Scientist: How does a binder grip a site that mixes a strand's exposed backbone with bulky tryptophans, charged side chains and the face of a helix? That is the problem this DUF4189 domain-containing protein from the Rhizobium/Agrobacterium group poses for a 79-residue minibinder.

The target is: MSNWKRTATAVISALAFLGLGAATAHADSFGAISLSPKTGATGWSYDYSSRSEADEVAQSHCDRNAGDCRVAIWFKNGCGAVARGADGGWGSNWAPGSRRAQRAALAACSNHSDSCRVIRWQCSGAN

The starting binder is: DNNDEEADRLAALMVRLMRQLRQQYEAAGGMSPEEFQQMAQQQLAELGIEVRVRREGDLLVIELTKGDQDTVYGIKLKA

This is the structural model for those sequences.
């Protein structure tokens, strides 16, 4: 009677069961979009473990191309979008999916600006 | 899909609240962003909505946050 094979099977099953609960637990996946309001330049980030890391990466990305970048939106396990209008006004929003985030950002921008267009969207831990 | 509908309702609420806040700020005639933020926060706290307001150049930036949803507007102020 081979004891170690059955023990190995039970251990693998138990570790898979416990590991699935711990290792496959949905860790938050953060992203952000930064915007230069003067120029429309953007930066973005996704798949970060914290909001602060996501913000810093998005900001650094934007800063390569403009001097007035600010984080326009952060998101977790979802999608964000930024829309910008002709007068330089902008709006951002979040949604579980990319199409809804884009529509929400357009609605936000269109509340106070004309000719709004989505200039960047991104998902993190979502589609 | 009910979560998607709730997100859509929350996004629509934020657009309406943002419109009201912008109108209040313009009517206040010179209230500082910090003073306006405190006033708006008092109005919206019972809804679980955090408000941040600041002036960034010629834009008034208003951020509304509820749970995991964040909505930010950069609104061009009239001269």

Colleague: Every structure and outcome here is computed by a prediction model, not measured, so real binding may differ.

Scientist: What does Glu56→Arg do, in the binder's first strand?

Colleague: Predicted binding is greatly reduced. Glu56 forms a salt bridge with the target's Arg70, whereas the mutant cannot be placed reliably on the target. Putting positive charge beside positive charge probably turns attraction into repulsion.

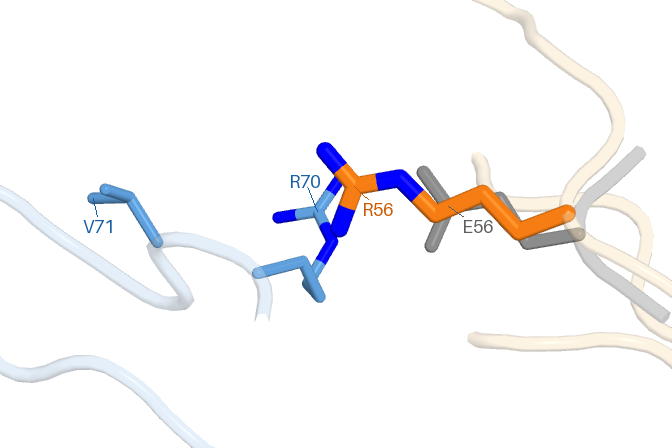
Glu56→Arg is overlaid on the earlier design's pose, with the old side chain gray, the new one orange, and target Arg70 and Val71 blue. Each close-up shows one of several predicted models, with close polar atoms joined by dashes; the text goes by what most predictions agree on, which may be fewer bonds.

Scientist: And Asp8→Ser, in the first helix?

Colleague: That is expected to hurt. Asp8 pairs with the target's Arg100, a salt bridge that neutral serine cannot make. Its loss is the likely cause, though the mutant's position on the target is uncertain. The start remains the running best.

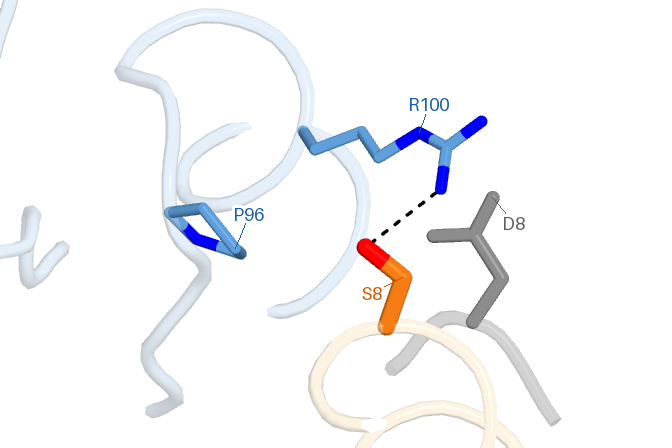
Asp8→Ser is shown with target Pro96 and Arg100.

Scientist: What about Val72→Ala, in the third strand?

Colleague: The calculation favors it, and it becomes the running best. Both residues rest against target Trp90 and hydrogen-bond through their backbone to target Ser92. Elsewhere, binder Asp68 settles against target Lys76, and binder Gln69 loses a hydrogen bond to target Asn93. These shifts offer no clear explanation.

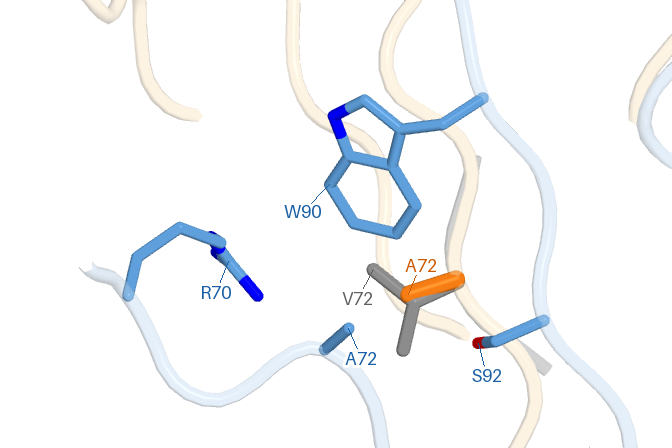
Val72→Ala appears among target Arg70, Ala72, Trp90 and Ser92.

Scientist: Suppose Val61→Ala in the second strand comes with Ile75→Leu in the third.

Colleague: The predicted effect is negative, so neither stays. Val61 lies against target Trp90, while alanine only grazes target Arg70. Position 75 touches target His112 either way, and binder Lys76 loses contact with target Asp87. Uncovering the tryptophan is a plausible cost, but the swaps are not separated.

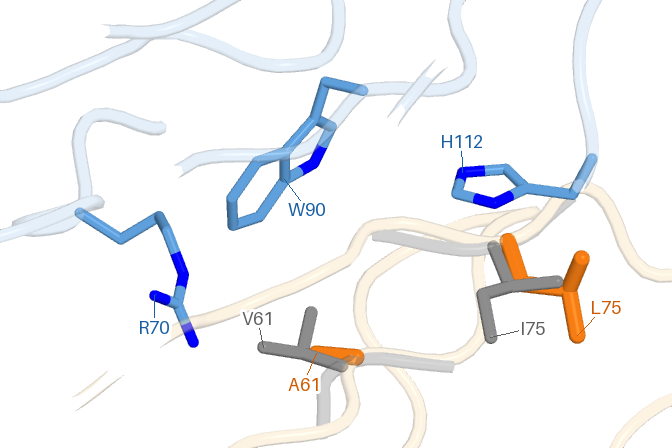
Val61→Ala and Ile75→Leu are drawn with target Arg70, Trp90 and His112.

Scientist: How does Gly74→Phe fare, in the third strand?

Colleague: It is predicted to weaken binding sharply. Gly74 makes a backbone hydrogen bond with the backbone of target Trp90, and the mutant has no dependable bound arrangement. I infer that a ring cannot fit where the strands approach so closely.

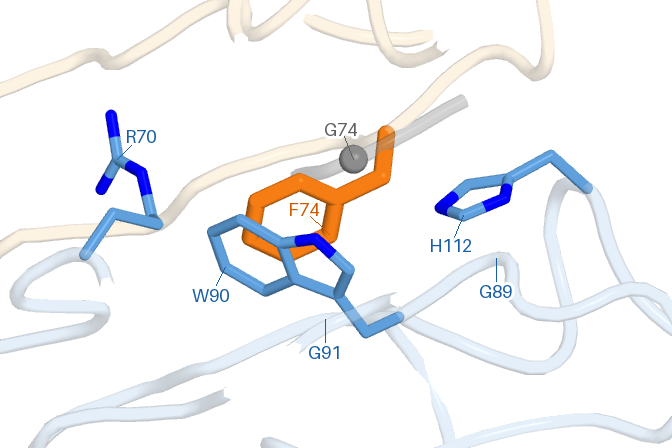
Gly74→Phe is overlaid on the earlier design's pose, near target Gly89, Trp90, Gly91 and His112.

Scientist: What happens with Glu5→Asp in the first helix, plus Ala72→Val?

Colleague: That pair is strongly disfavored by the calculation. Neither residue at position 5 touches the target consistently. Valine keeps the contacts with target Trp90 and Ser92, but binder Val15 parts from target Ala108. The direction agrees with the earlier preference for alanine over valine, although Asp5 may contribute.

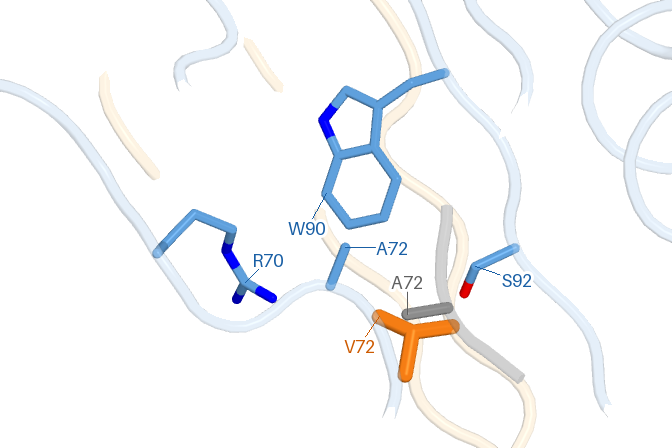
Ala72→Val is shown beside target Arg70, Ala72, Trp90 and Ser92.

Scientist: And Tyr73→Ile, next along the third strand?

Colleague: Predicted binding is greatly improved, making this the running best. Both side chains sit against Ala108 and His112 on the target's helix, so the partners alone don't explain it. Isoleucine is compact, nonpolar and well suited to strands, and it may fit there more comfortably than a phenol ring.

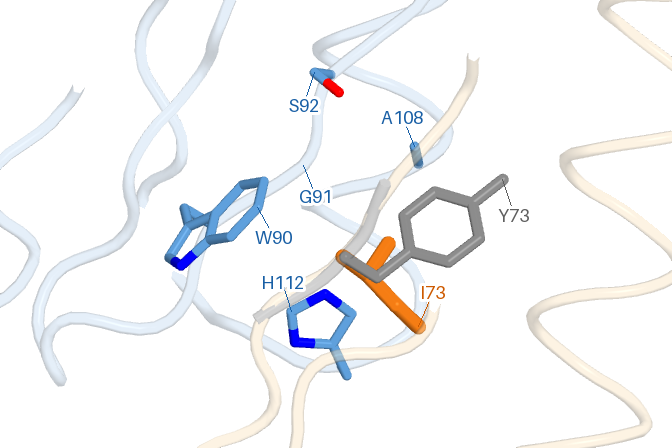
Tyr73→Ile appears with target Trp90, Ser92, Ala108 and His112.

Scientist: Take Leu59→Phe in the second strand together with Asp68→Ala in a loop.

Colleague: Predicted binding is essentially unchanged, and neither is kept. Leucine touches target Pro37, while phenylalanine also reaches target Gly88 and Trp90. Ala68 stays against target Lys76 but gives up the salt bridge. A gain and a loss might cancel, or both might matter little.

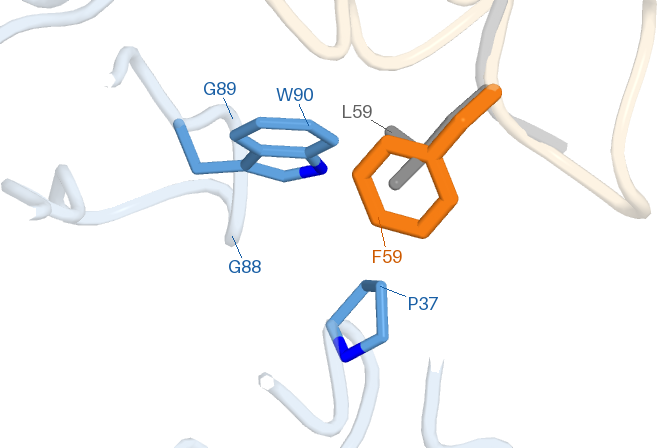
Leu59→Phe is drawn with target Pro37, Gly88, Gly89 and Trp90.

Scientist: What of Asp4→Gly in the first helix, with Ile73→Gln?

Colleague: Together they are expected to hurt a great deal. Asp4 only brushes target Pro96 and Arg100, and glycine brushes just the arginine. Gln73 retains isoleucine's partners, adding hydrogen bonds to target His112 and the backbone of target Ala108. Those may not repay the cost of removing an amide from water, and glycine may also loosen the binder's helix.

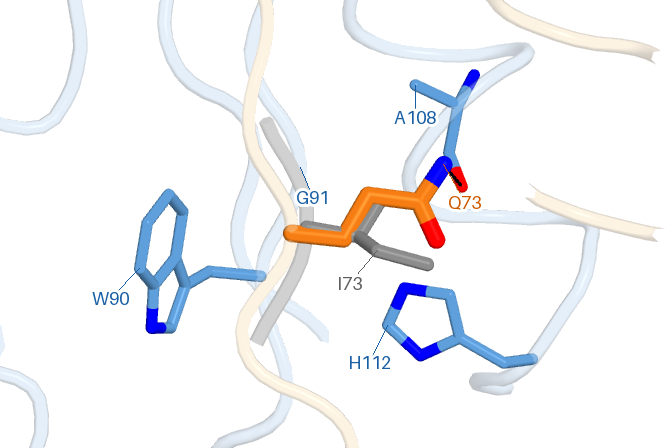
Ile73→Gln is shown among target Trp90, Gly91, Ala108 and His112.

Scientist: How about Asp70→Asn and Ala72→Leu, both in the third strand?

Colleague: The predicted effect is positive, and both join the running best. Leu72 preserves the contacts with target Trp90 and Ser92 and extends to the target's own Ala72. Asn70 still lies against target Trp74 and bonds to its backbone, but loses aspartate's other hydrogen bond to it and the contact with target Ile73. Added nonpolar contact from leucine could be the reason, though either swap may be responsible.

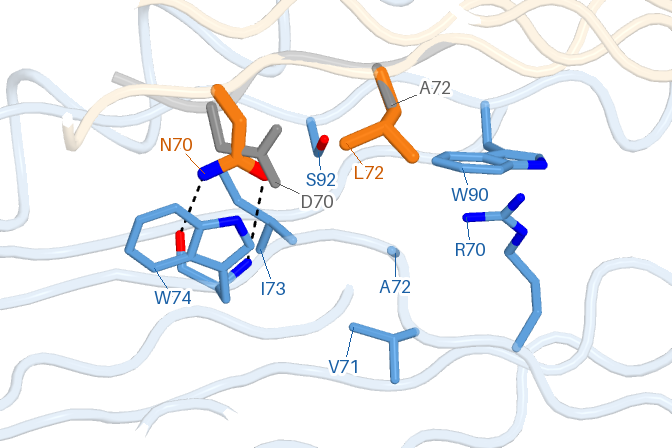
Ala72→Leu and Asp70→Asn appear with target Ala72, Ile73, Trp74, Trp90 and Ser92.

Scientist: And Arg19→Lys in the first helix, alongside Thr71→Ala in the third strand?

Colleague: This mutant is predicted to strengthen binding and takes over as the running best. Lysine meets target Asn111, as arginine does. Ala71 stays against target Asn93 without threonine's hydrogen bond to the backbone of target Ser92, and binder Val15 loses its backbone bond to Asn111. Those losses don't account for the gain.

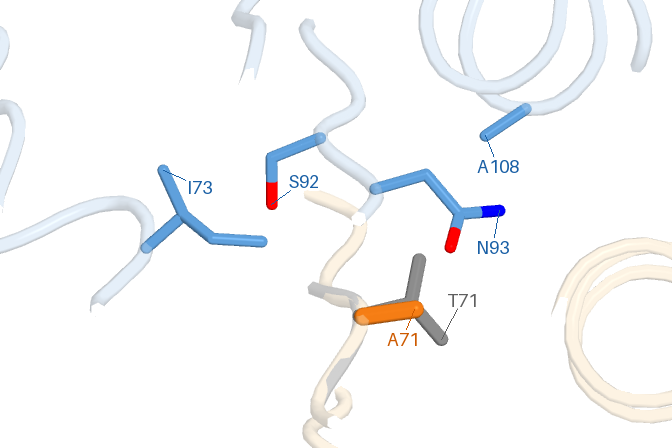
Thr71→Ala is drawn beside target Ile73, Ser92, Asn93 and Ala108.

Scientist: What does Ala71→Leu do by itself?

Colleague: It reduces predicted binding, so alanine stays. Leucine touches target Ala108 as well as Asn93, and binder Val15 regains its bond to target Asn111. However, binder Asn70 loses a contact with target Ile73 that it has in the running best. Extra bulk may nudge the strand out of place.

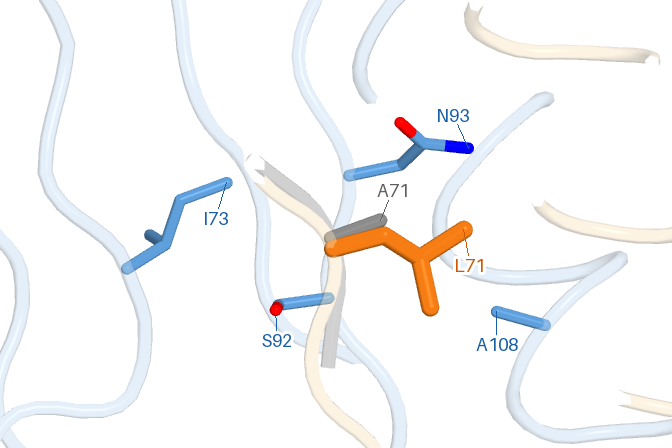
Ala71→Leu is shown with target Ile73, Ser92, Asn93 and Ala108.

Scientist: Consider Gln69→Tyr with Asn70→Leu, where the third strand begins.

Colleague: The predicted effect is strongly negative. Tyr69 keeps glutamine's contact with target Trp94. Leu70 still touches target Ile73 and Trp74, but trades the hydrogen bond to Trp74's backbone for a backbone bond with Trp94. The binder's helix changes too: Asp4 leaves target Pro96 for a salt bridge with target Arg100, Ala7 loses target Trp94, and Ala11 loses its bond to target Asn93. The pair may disturb how the whole binder sits.

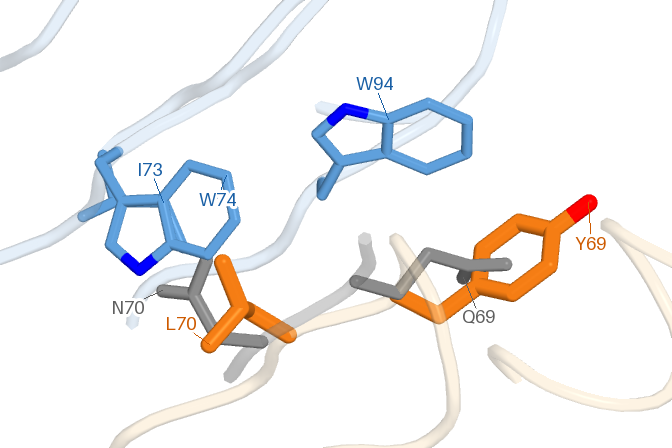
Asn70→Leu and Gln69→Tyr appear beside target Ile73, Trp74 and Trp94.

Scientist: What if Lys19→Arg accompanies Ala71→Leu?

Colleague: The calculation disfavors that combination. Arg19 adds a hydrogen bond to target Asn111, and Leu71 again reaches target Ala108. The backbones of binder Val15 and Gly74 gain bonds to target Asn111 and His112, respectively. Since leucine is also disfavored alone, it is the likely liability, and the added bonds don't rescue it.

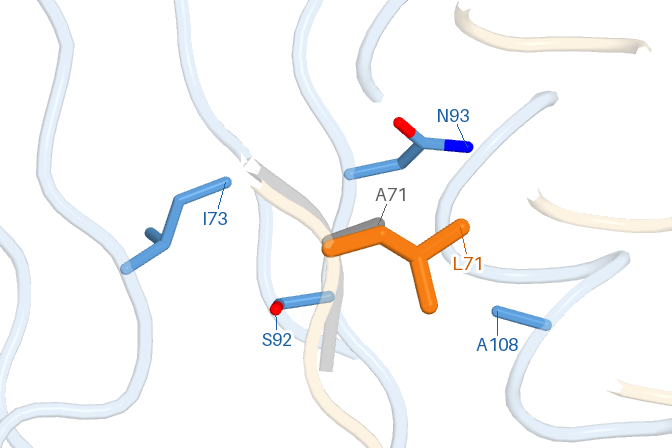
Ala71→Leu is drawn among target Ile73, Ser92, Asn93 and Ala108.

Scientist: And Asp68→Gln with Gln69→Met, where loop meets strand?

Colleague: Predicted binding falls steeply. Gln68 replaces the salt bridge to target Lys76 with a hydrogen bond to its backbone, and also touches target Trp94. Met69 remains against that tryptophan, while the binder's own Lys76 bonds to the backbone of target Asp87. Losing the charge is tolerated in the Ala68 mutant, so I suspect Met69, though it is not isolated.

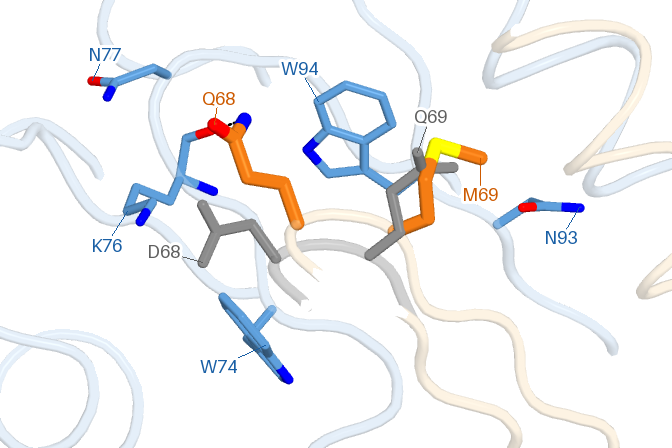
Asp68→Gln and Gln69→Met are shown with target Trp74, Lys76, Asn93 and Trp94.

Scientist: How does Asp68→Asn compare, on its own?

Colleague: The predicted effect is about neutral, and aspartate stays. Asparagine still lies against target Lys76, with a hydrogen bond in place of the salt bridge. A neutral polar group of similar size apparently serves as well.

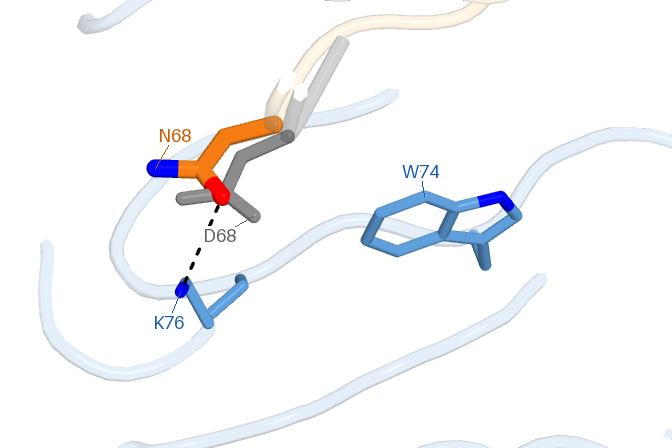
Asp68→Asn appears next to target Trp74 and Lys76.

Scientist: What about Leu72→Tyr?

Colleague: The calculation shows no real preference, so leucine is retained. Tyrosine keeps the contacts with target Ala72, Trp90 and Ser92 and adds target Arg70 and Ile73, while binder Asn70 loses touch with that isoleucine. There seems to be room for a ring, so valine's difficulty here may be its branching near the backbone rather than its size.

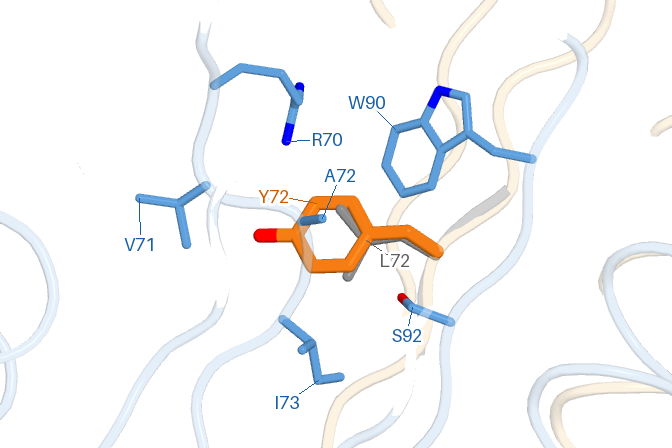
Leu72→Tyr is drawn with target Arg70, Ala72, Ile73, Trp90 and Ser92.

Scientist: And Asp4→Glu, in the first helix?

Colleague: Predicted binding stays much the same, and the swap is not carried forward. The longer side chain keeps the contact with target Pro96 and forms a salt bridge with target Arg100. That arginine already pairs with binder Asp8, which may leave little to gain.

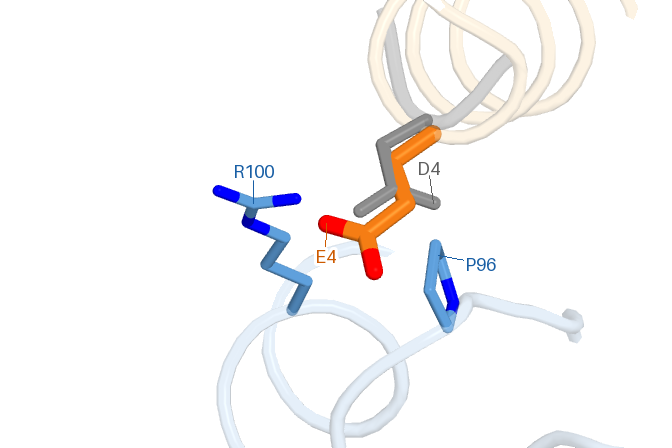
Asp4→Glu is shown near target Pro96 and Arg100.

Scientist: Which design comes out best overall?

Colleague: The one that differs from the start by Arg19→Lys, Asp70→Asn, Thr71→Ala, Val72→Leu and Tyr73→Ile. Its predicted binding is greatly improved over the start, and its interface is modelled with confidence.

Its sequence is: DNNDEEADRLAALMVRLMKQLRQQYEAAGGMSPEEFQQMAQQQLAELGIEVRVRREGDLLVIELTKGDQNALIGIKLKA

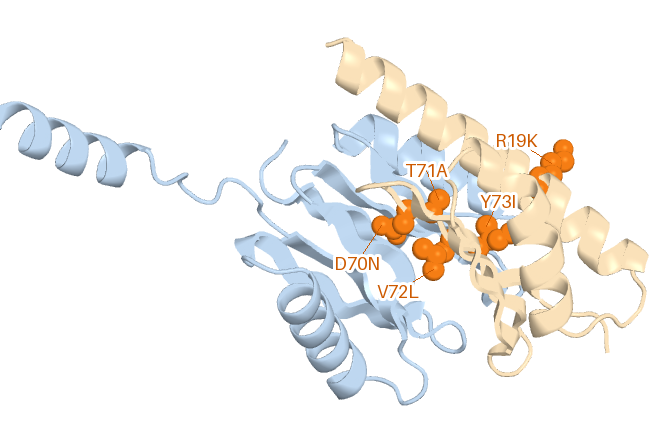
The whole final complex has the target in pale blue and the binder in pale orange, with side chains that differ from the start as orange spheres.

Scientist: So what does this target want from a binder?

Colleague: The predictions favor a strand that pairs its backbone with target Ser92 and Trp90 through binder positions 72 and 74. Along it, they favor small alanine at 71, leucine or tyrosine at 72, and glycine at 74. The clearest gain from a single swap is nonpolar isoleucine at 73, against target Ala108 and His112. Polar Gln69 and Asn70 beside target Trp94 and Trp74, and Val61 against target Trp90, also look worth keeping, though that evidence comes from paired swaps.

Around the strand, the calculation favors acidic side chains at binder positions 56 and 8, facing target Arg70 and Arg100, while the charge at 68 appears dispensable. It argues against arginine at 56, a ring at 74, leucine at 71, valine at 72 and, less certainly, glutamine at 73. Added contacts often bring no predicted benefit here, so fit along the paired strands seems the better guide.